# Fitting an antibody Fv to a thioesterase domain

This site asks a binder to handle several kinds of chemistry at once. Hydrophobic side chains on the target's strands sit close to lysines, arginines and an aspartate, so an antibody has to cover a greasy surface without leaving charges or backbone groups buried and unpaired. The target is a thioesterase domain-containing protein from Alphaproteobacteria.

Target sequence: MKLGEFTLPISISFGHCDPAAIVFYPNYFRWFDRCFHTFLAERAGGHKAICAQLGAKGIGLIDVKANFPSPAVEGDEMSLVLSIEKWSDKTLTLGYEGKVGDRVVVSGSEIRGLFIQKDGRMRAGEMAPLRALLDPLP

Starting Fv: VH: QVQLQESGAGLVKPSETLSLTCGVAGGSIGFHIYSWIRQPPGKGLEWIGEIFYDGTTNYNPSLKSRVTISVDTSKSQFSLKLSSVTAADTAVYYCARGDPLNFDSFYLLYWGQGTLVTVSS VL: DIQMTQSPSILSASVGDRVTITCRASQSVSKYLAWYQQKPGKAPTLVIYDASNLQSGVPSRFSGTESGTEFTLTISSLQPDDFATYYCQQIKSAPLTFGQGTKLEIK

Predicted structure:
């Protein structure tokens, strides 16, 4: 098992598709978010528990991008792989790759921050405590 | 490339409500701080208030009784309402997005072009 | 509320001069201080954040320093493009107050 990597299987249904019978692209971003939150649940008890432990309001999305090399359709089984690409002092960069068989249907990335309230204002928090929960090194 | 654009009526009658909307393009409304700032003609900048994506607000105490800032994530917009306006509320109104530069606090990195609102009797 | 007192109100200088603009906070704002440049008819643009960090794309002749509650913006060799009004802002706690501004006039 690779530390900092997580796979979420997605069964694609009719309701995920647009009139062209391919996945409506916003669902990929919803699936990125679900994948991340499932990863948090698997590794550290989930977003709510982690935020309570760290004194944070959230582990929030700062930026996201995606490419759609080929379409996915109803009945496809997509394997969505989350990888931790980079830890900085105050951000986490996540990579995503979704495959149907050997075919890449989505690739993307997210940058997330830890948001704490201090002095009556929202501040960006340090990643080190979050890293210790999600991606500990021996 | 995040872009912000103010919109709303440029002329408001005294005692009525000033209402502006800021559209956010080229980025998500997400985990950022969204702010309104104003500048009376020939004068300095005045911070009006801010809103975080969860609806938590901070307002300038001098304006607090008259100010409402709200966010609509589905439209990638946030808005300002300032009630009971007078000629003293005539200003250029800017919207801005605070980004966590050096990842410690939110600084106003992206600004709209500004829109003049005149309060005229 | 934290008051930001900015001086001078107007600064006249020649191209090539070293200029300094000062902002004093009424209480500690730690490093949570920004400097903005505003040209006539335009929105402010961020120059310095965290008191001393140069924003991306800003020329290296700009620098910021802090000493206690006193903050400075320095332009080491003034260029014609630097004609503008400059504002400091504390962002430690609401209300996020600005200084009164310094109009930098180039002779």
């Amino acid at each position: 098992m690779k530390l900092g990597e997580f796979t979420l299987p997605i069964s694609i249904s009719f309701g995920h598709c647009d009139p062209a019978a391919i996945v409506f692209y916003p669902n990929y971003f919803r699936w990125f978010d679900r994948c991340f939150h499932t990863f948090l649940a698997e590794r550290a008890g989930g977003h709510k528990a982690i935020c309570a432990q760290l004194g944070a309001k959230g582990i929030g999305l700062i930026d996201v991008k995606a490419n759609f090399p080929s379409p996915a359709v109803e009945g496809d089984e997509m394997s969505l792989v989350l990888s931790i690409e980079k830890w900085s002092d105050k951000t986490l960069t996540l990579g995503y790759e979704g495959k149907v068989g050997d075919r890449v249907v989505v690739s993307g990335s997210e940058i997330r921050g830890l948001f704490i309230q201090k002095d009556g204002r929202m501040r960006a928090g340090e990643m080190a405590p979050l890293r210790a929960l999600l991606d500990p090194l021996p | 490339q995040v872009q912000l654009q103010e919109s709303g009526a440029g002329l408001v009658k005294p005692s009525e409500t000033l209402s502006l909307t800021c559209g956010v393009a080229g980025g998500s409304i997400g985990f950022h701080i969204y702010s309104w700032i104003r500048q009376p003609p020939g004068k300095g900048l005045e911070w009006i208030g801010e809103i975080f994506y969860d609806g938590t607000t901070n307002y300038n105490p001098s304006l607090k009784s008259r100010v409402t800032i709200s966010v609509d994530t589905s439209k990638s917009q946030f808005s300002l309402k300032l009630s009971s306006v007078t000629a003293a509320d005539t200003a250029v109104y800017y919207c801005a997005r605070g980004d966590p530069l050096n990842f410690d606090s939110f600084y106003l990195l992206y600004w709209g072009q500004g829109t003049l609102v005149t309060v005229s009797s | 509320d934290i008051q930001m007192t900015q001086s001078p109100s107007i600064l006249s200088a020649s191209v090539g001069d070293r200029v300094t603009i000062t902002c004093r906070a009424s209480q500690s704002v730690s490093k949570y201080l920004a400097w903005y440049q505003q040209k006539p008819g335009k929105a402010p643009t961020l120059v310095i954040y965290d008191a001393s960090n140069l924003q991306s794309g800003v020329p290296s002749r700009f620098s910021g320093t802090e000493s206690g509650t006193e903050f400075t913006l320095t332009i080491s060799s003034l260029q014609p493009d630097d004609f503008a009004t400059y504002y400091c802002q504390q962002i430690k706690s609401a209300p996020l107050t600005f200084g009164q501004g310094t109009k930098l006039e180039i002779k």

All structures and binding effects here are computed predictions, and experiments might show something different.

Binder residues carry H: for the heavy chain or L: for the light chain, and unprefixed residues belong to the target. Numbering is sequential along each chain and follows no antibody scheme. Each mutant is made from the working design, meaning the best one so far, and compared with it.

## The CDR3 loops

Under H:P100L, predicted affinity for the target goes up. H:Pro100 in CDR-H3 rests against Ile62, while leucine reaches both Ile62 and Phe115. The longer, flexible side chain plausibly covers this hydrophobic patch better. There are costs elsewhere: H:Phe31 loses its backbone hydrogen bond with Leu61, H:His32 stops packing against Ile62, and H:Phe106 comes off Arg123. Even so, H:Leu100 joins the working design.

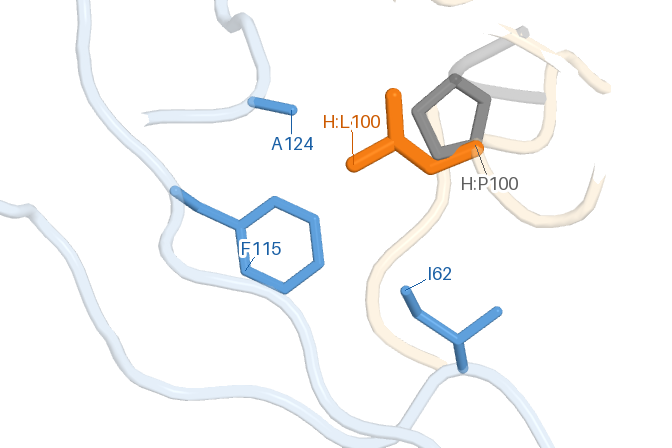
H:P100L beside Ile62, Phe115 and Ala124, with the old side chain in gray, the new one in orange and target residues in blue. Only one of the repeated predictions is pictured each time, with dashes for its possible hydrogen bonds; only those that persist from model to model count as bonds in the text.

L:I91W is likely a setback. L:Ile91 in CDR-L3 hydrogen-bonds to Arg121 through its backbone. Tryptophan could in principle do the same, so its bulk may be the trouble, but the mutant cannot be placed reliably enough to check. Isoleucine stays.

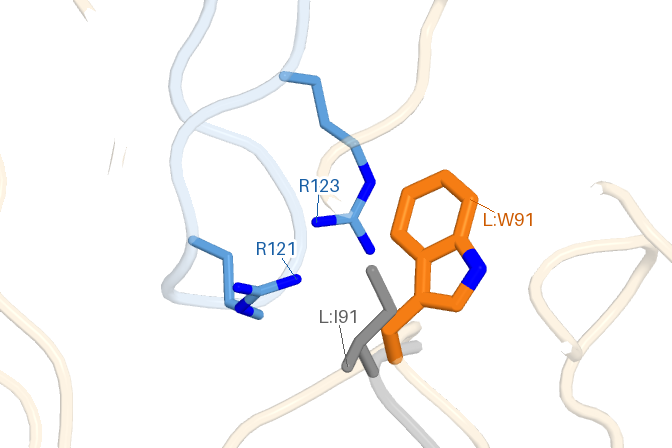
L:I91W with target residues Arg121 and Arg123.

## CDR-H1 and the strand surface

Relative to the working design, H:F31L is predicted to bind about the same. H:Phe31 lies against Gly60 and Phe115, and leucine keeps both while adding Leu61. An aromatic ring therefore seems unnecessary here, although trading it for another hydrophobic group brings no clear benefit. The replacement is not kept.

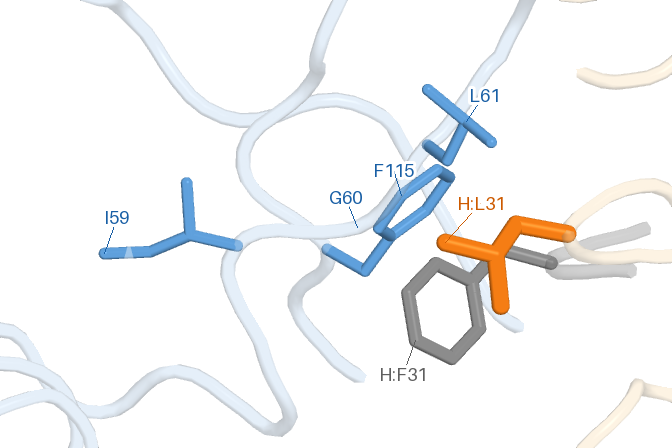
H:F31L among Ile59, Gly60, Leu61 and Phe115 of the target.

## Around Asp119, Arg121 and Met122

Predicted affinity after L:L96Y is sharply reduced. L:Leu96 sits against Arg121, whose long side chain offers a nonpolar stretch as well as a charge. Tyrosine may be too large and rigid for that space, though the mutant has no dependable pose to confirm a clash. Leucine is retained.

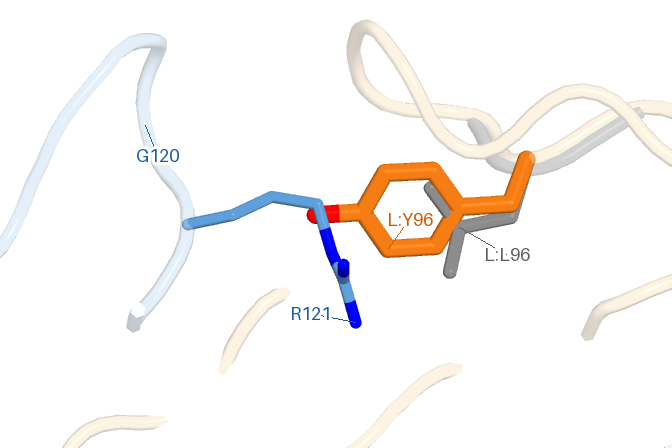
L:L96Y laid onto the earlier design's pose, next to Gly120 and Arg121.

With H:F106S, modelled binding stays put. H:Phe106 covers Phe115 and Met122, whereas serine only grazes Arg121. Meanwhile H:Ser28 gains a hydrogen bond to the Ile62 backbone. That may offset the lost packing, or the ring may contribute less than its contacts suggest. The working design keeps phenylalanine.

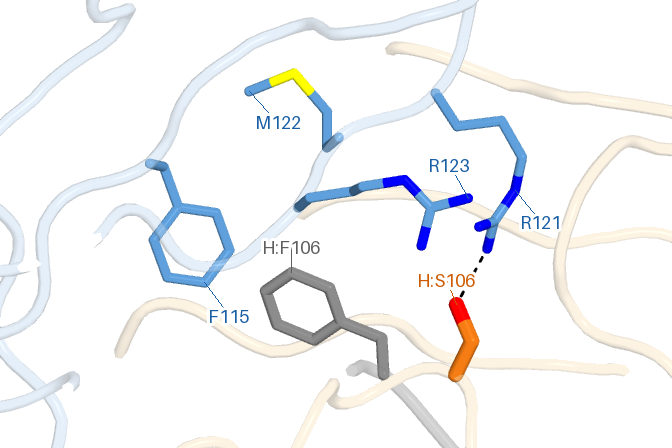
H:F106S with Phe115, Arg121, Met122 and Arg123.

Under L:S93D, expected affinity goes down. L:Ser93 makes only glancing contact with Asp119 and Arg121, so a carboxylate here would have both an acidic and a basic neighbor. Repulsion from Asp119 could win out, but the mutant's placement is too uncertain to tell. Serine stays.

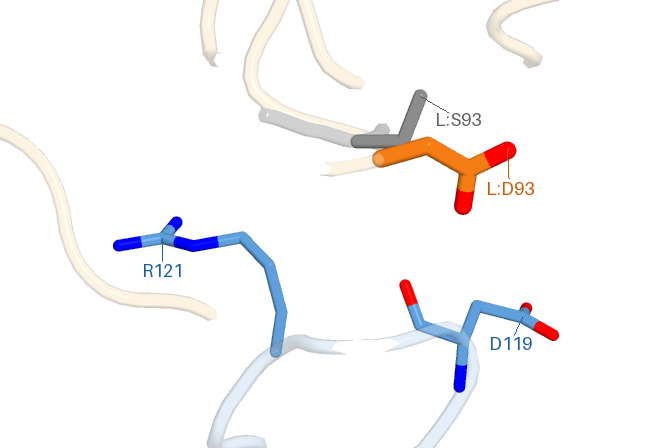
L:S93D near target residues Asp119 and Arg121.

L:L96W is likely a major setback. It puts a still larger ring where leucine meets Arg121, and again no trustworthy complex emerges. Taken with the tyrosine result, this suggests that the position has little room for an aromatic group. The replacement is dropped.

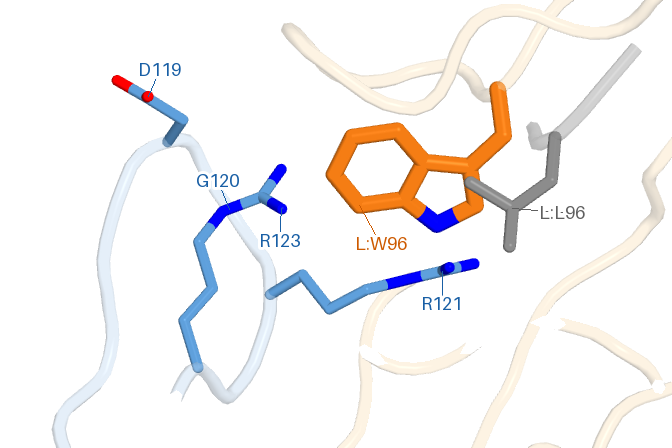
L:L96W alongside Asp119, Gly120, Arg121 and Arg123.

## The Ile62 and Phe115 patch

Compared with the working design, H:L100W is expected to bind about equally well. Tryptophan preserves leucine's contacts with Ile62 and Phe115 and extends to Ala124. The patch apparently has room for a large ring, but the added coverage earns no clear return, so H:Leu100 remains.

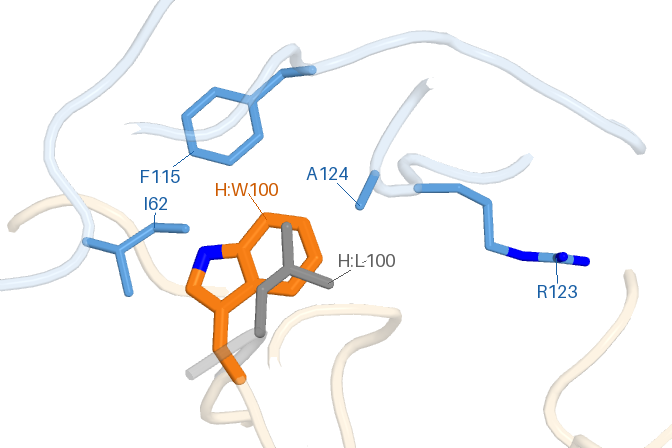
H:L100W with Ile62, Phe115, Arg123 and Ala124.

## The strand from Arg121 to Arg123

After H:I33R together with L:Y32D, computed affinity is greatly reduced. H:Ile33 only brushes Arg121 and Met122, while L:Tyr32 lies against Arg123. The new arginine brings positive charge toward an already basic strand, and the aspartate, though complementary in charge, gives up tyrosine's broad face. With no reliable pose and neither replacement tested alone, the loss cannot be assigned. Both are discarded.

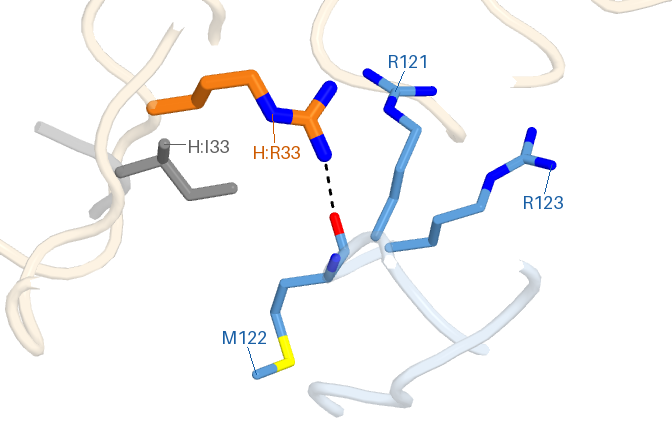
H:I33R beside Arg121, Met122 and Arg123.

What happens to predicted binding with H:F106A is that it holds level. Alanine gives up the packing against Phe115 and Met122 and scarcely reaches Arg121. Elsewhere, Arg123 picks up a contact with H:Leu100 and a hydrogen bond from L:Tyr32. As with serine, the ring looks dispensable, perhaps because other residues adjust. There is no gain, so H:Phe106 stays.

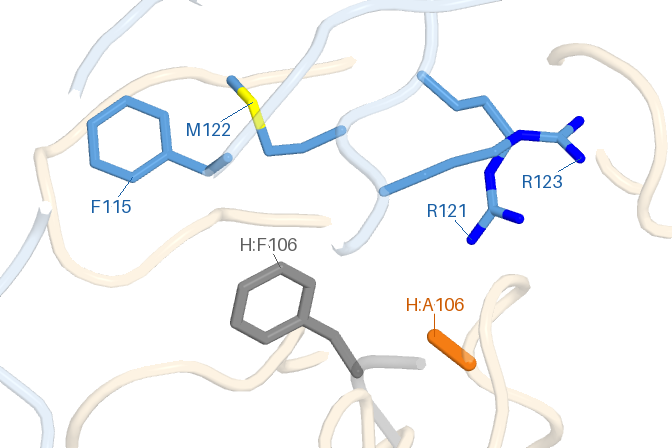
H:F106A shown with Phe115, Arg121, Met122 and Arg123.

Under H:E50W plus H:F106E, predicted affinity falls steeply. The pair removes the salt bridge from H:Glu50 to Arg121 and puts a charge where phenylalanine covers Phe115 and Met122. Because small residues are tolerated at H:106, losing the ring alone is an unlikely explanation. The missing salt bridge, tryptophan's bulk or a buried glutamate could each matter, and the mutant's binding geometry is unresolved. Neither replacement is kept.

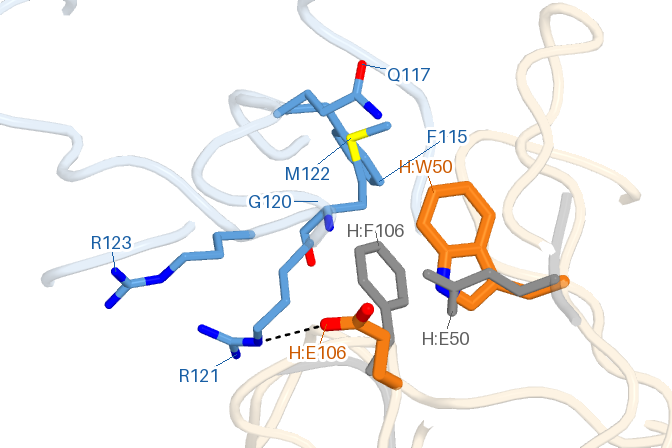
H:E50W and H:F106E with Phe115, Gln117 and the stretch from Gly120 to Arg123.

## CDR-H2 and the CDR3 loops

H:D54E combined with L:I91V is likely an improvement. H:Asp54 hardly reaches Lys57, whereas glutamate, longer by a methylene, settles against it. The charges are complementary, although the modelled contact is packing and no salt bridge appears. L:Val91 preserves the backbone hydrogen bond to Arg121 with a smaller side chain. In addition, H:Thr56 now meets Met122 and H:Asn58 hydrogen-bonds to Gln117. Neither replacement can take sole credit, and both enter the working design.

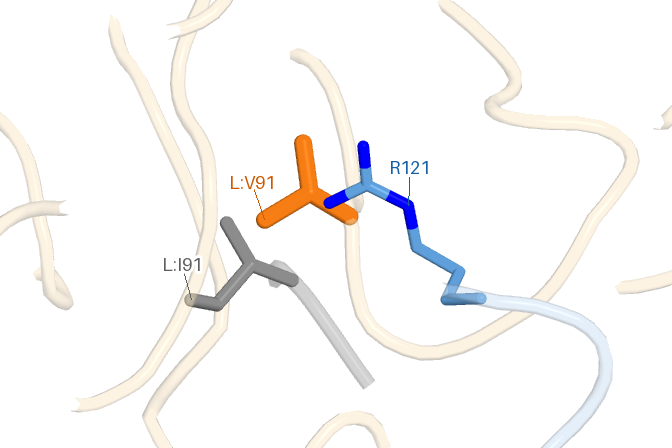
L:I91V next to the target's Arg121.

Relative to this working design, H:N58Y with H:L100Y is predicted to bind worse. H:Asn58 hydrogen-bonds to Gln117 and the Gly120 backbone. Tyrosine keeps the first bond but exchanges the second for packing against Gln117, Gly120 and Arg121. At H:100, tyrosine retains leucine's contacts with Ile62 and Ala124 but loses Phe115.

The backbone hydrogen bond between H:Asp104 and Ala124 also disappears, as does the contact of L:Ser93 with Asp119. The larger rings may be displacing well-aligned polar groups, though their separate effects are unknown. Both are set aside.

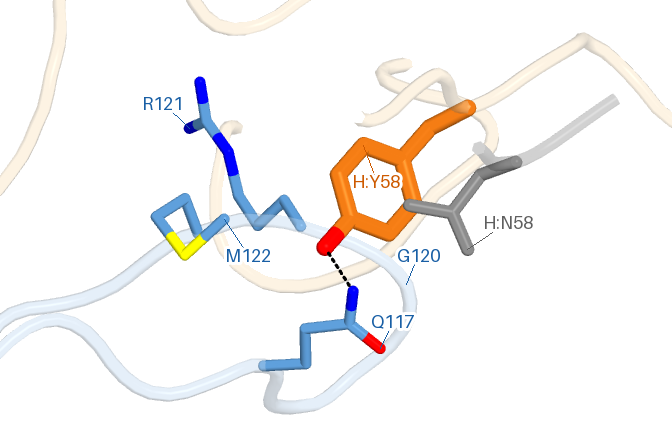
H:N58Y among Gln117, Gly120, Arg121 and Met122.

## CDR-H1 beside Leu61

Predicted affinity after H:F31S is greatly improved. At this stage H:Phe31 rests on Gly60 and Leu61. Serine pairs its own backbone with that of Leu61, hydrogen-bonds to the same backbone through its hydroxyl, and touches Phe115. Nearby, H:Ile29 gains packing against Leu61 and Val64, while H:Ile33 loses contact with Met122.

A reasonable reading is that a small polar residue lets the loop lie closely along the strand and satisfy its backbone groups. This also fits the neutral result for leucine, which is still bulky and has no hydroxyl to offer. H:Ser31 is carried forward.

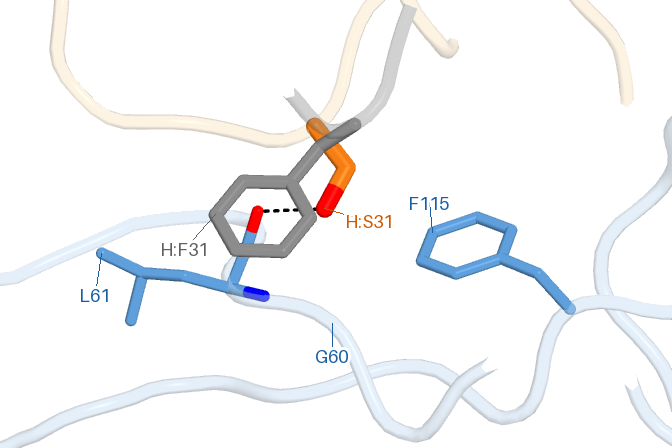
H:F31S with Gly60, Leu61 and Phe115.

## The light chain and the arginines

With L:Y32R and L:L96R together, modelled binding drops sharply. The Fv adopts a different pose. Where L:Tyr32 leans on Arg123, L:Arg32 hydrogen-bonds to the Asp119 backbone and presses against Arg121, bringing like charges close. L:Arg96 loses leucine's contact with Arg121 and finds no stable partner on the target. Charge repulsion is a plausible cause, but the replacements cannot be judged separately, and neither is kept.

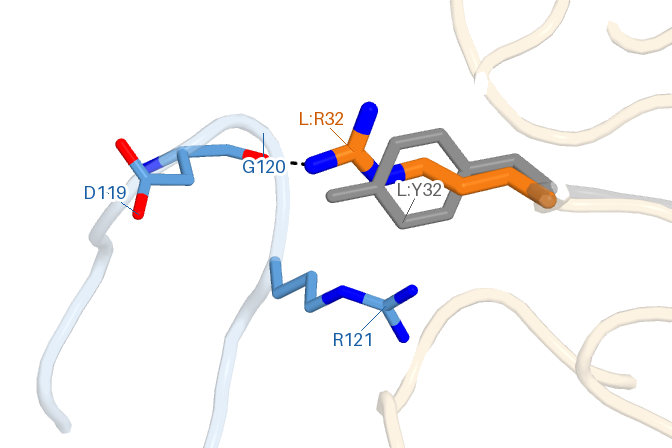
L:Y32R near Asp119, Gly120 and Arg121, with the old binder laid onto the new pose.

## The whole interface

The best design carries H:F31S, H:D54E, H:P100L and L:I91V. It is predicted to bind far better than the starting Fv, and its interface is modelled with confidence.

Final Fv: VH: QVQLQESGAGLVKPSETLSLTCGVAGGSIGSHIYSWIRQPPGKGLEWIGEIFYEGTTNYNPSLKSRVTISVDTSKSQFSLKLSSVTAADTAVYYCARGDLLNFDSFYLLYWGQGTLVTVSS VL: DIQMTQSPSILSASVGDRVTITCRASQSVSKYLAWYQQKPGKAPTLVIYDASNLQSGVPSRFSGTESGTEFTLTISSLQPDDFATYYCQQVKSAPLTFGQGTKLEIK

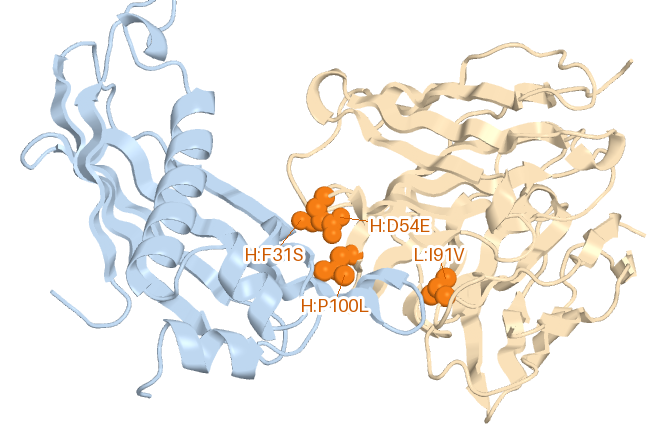
The final complex, with the target in pale blue, the binder in pale orange and side chains that differ from the start as orange spheres.

On the target's strands, the predictions favor a small hydrogen-bonding residue at H:31, where serine engages the Leu61 backbone while H:Ile29 covers Leu61 and Val64. At H:100 they favor a hydrophobic side chain spanning Ile62 and Phe115, and leucine is enough. These preferences have the clearest support because single replacements isolate them. H:Glu54 and L:Val91 are supported only as a pair, while H:106 does about as well with alanine or serine as with phenylalanine.

On the charged side, the favored arrangement surrounds Arg121 with a salt bridge from H:Glu50, aliphatic packing from L:Leu96 and backbone hydrogen bonds from L:Val91 and H:Phe106. H:Asn58 bonds to Gln117 and Gly120, L:Tyr32 lies against Arg123, H:Asp104 pairs with Lys90, and L:Lys92 pairs with Asp119. These contacts look worth preserving, although most are not tested individually.

The predictions argue against aromatic bulk at L:96, tryptophan at L:91 and aspartate at L:93 beside Asp119. With less certainty, since the evidence comes from paired replacements, they also discourage large rings at H:50 and H:58 and new arginines facing Arg121 and Arg123.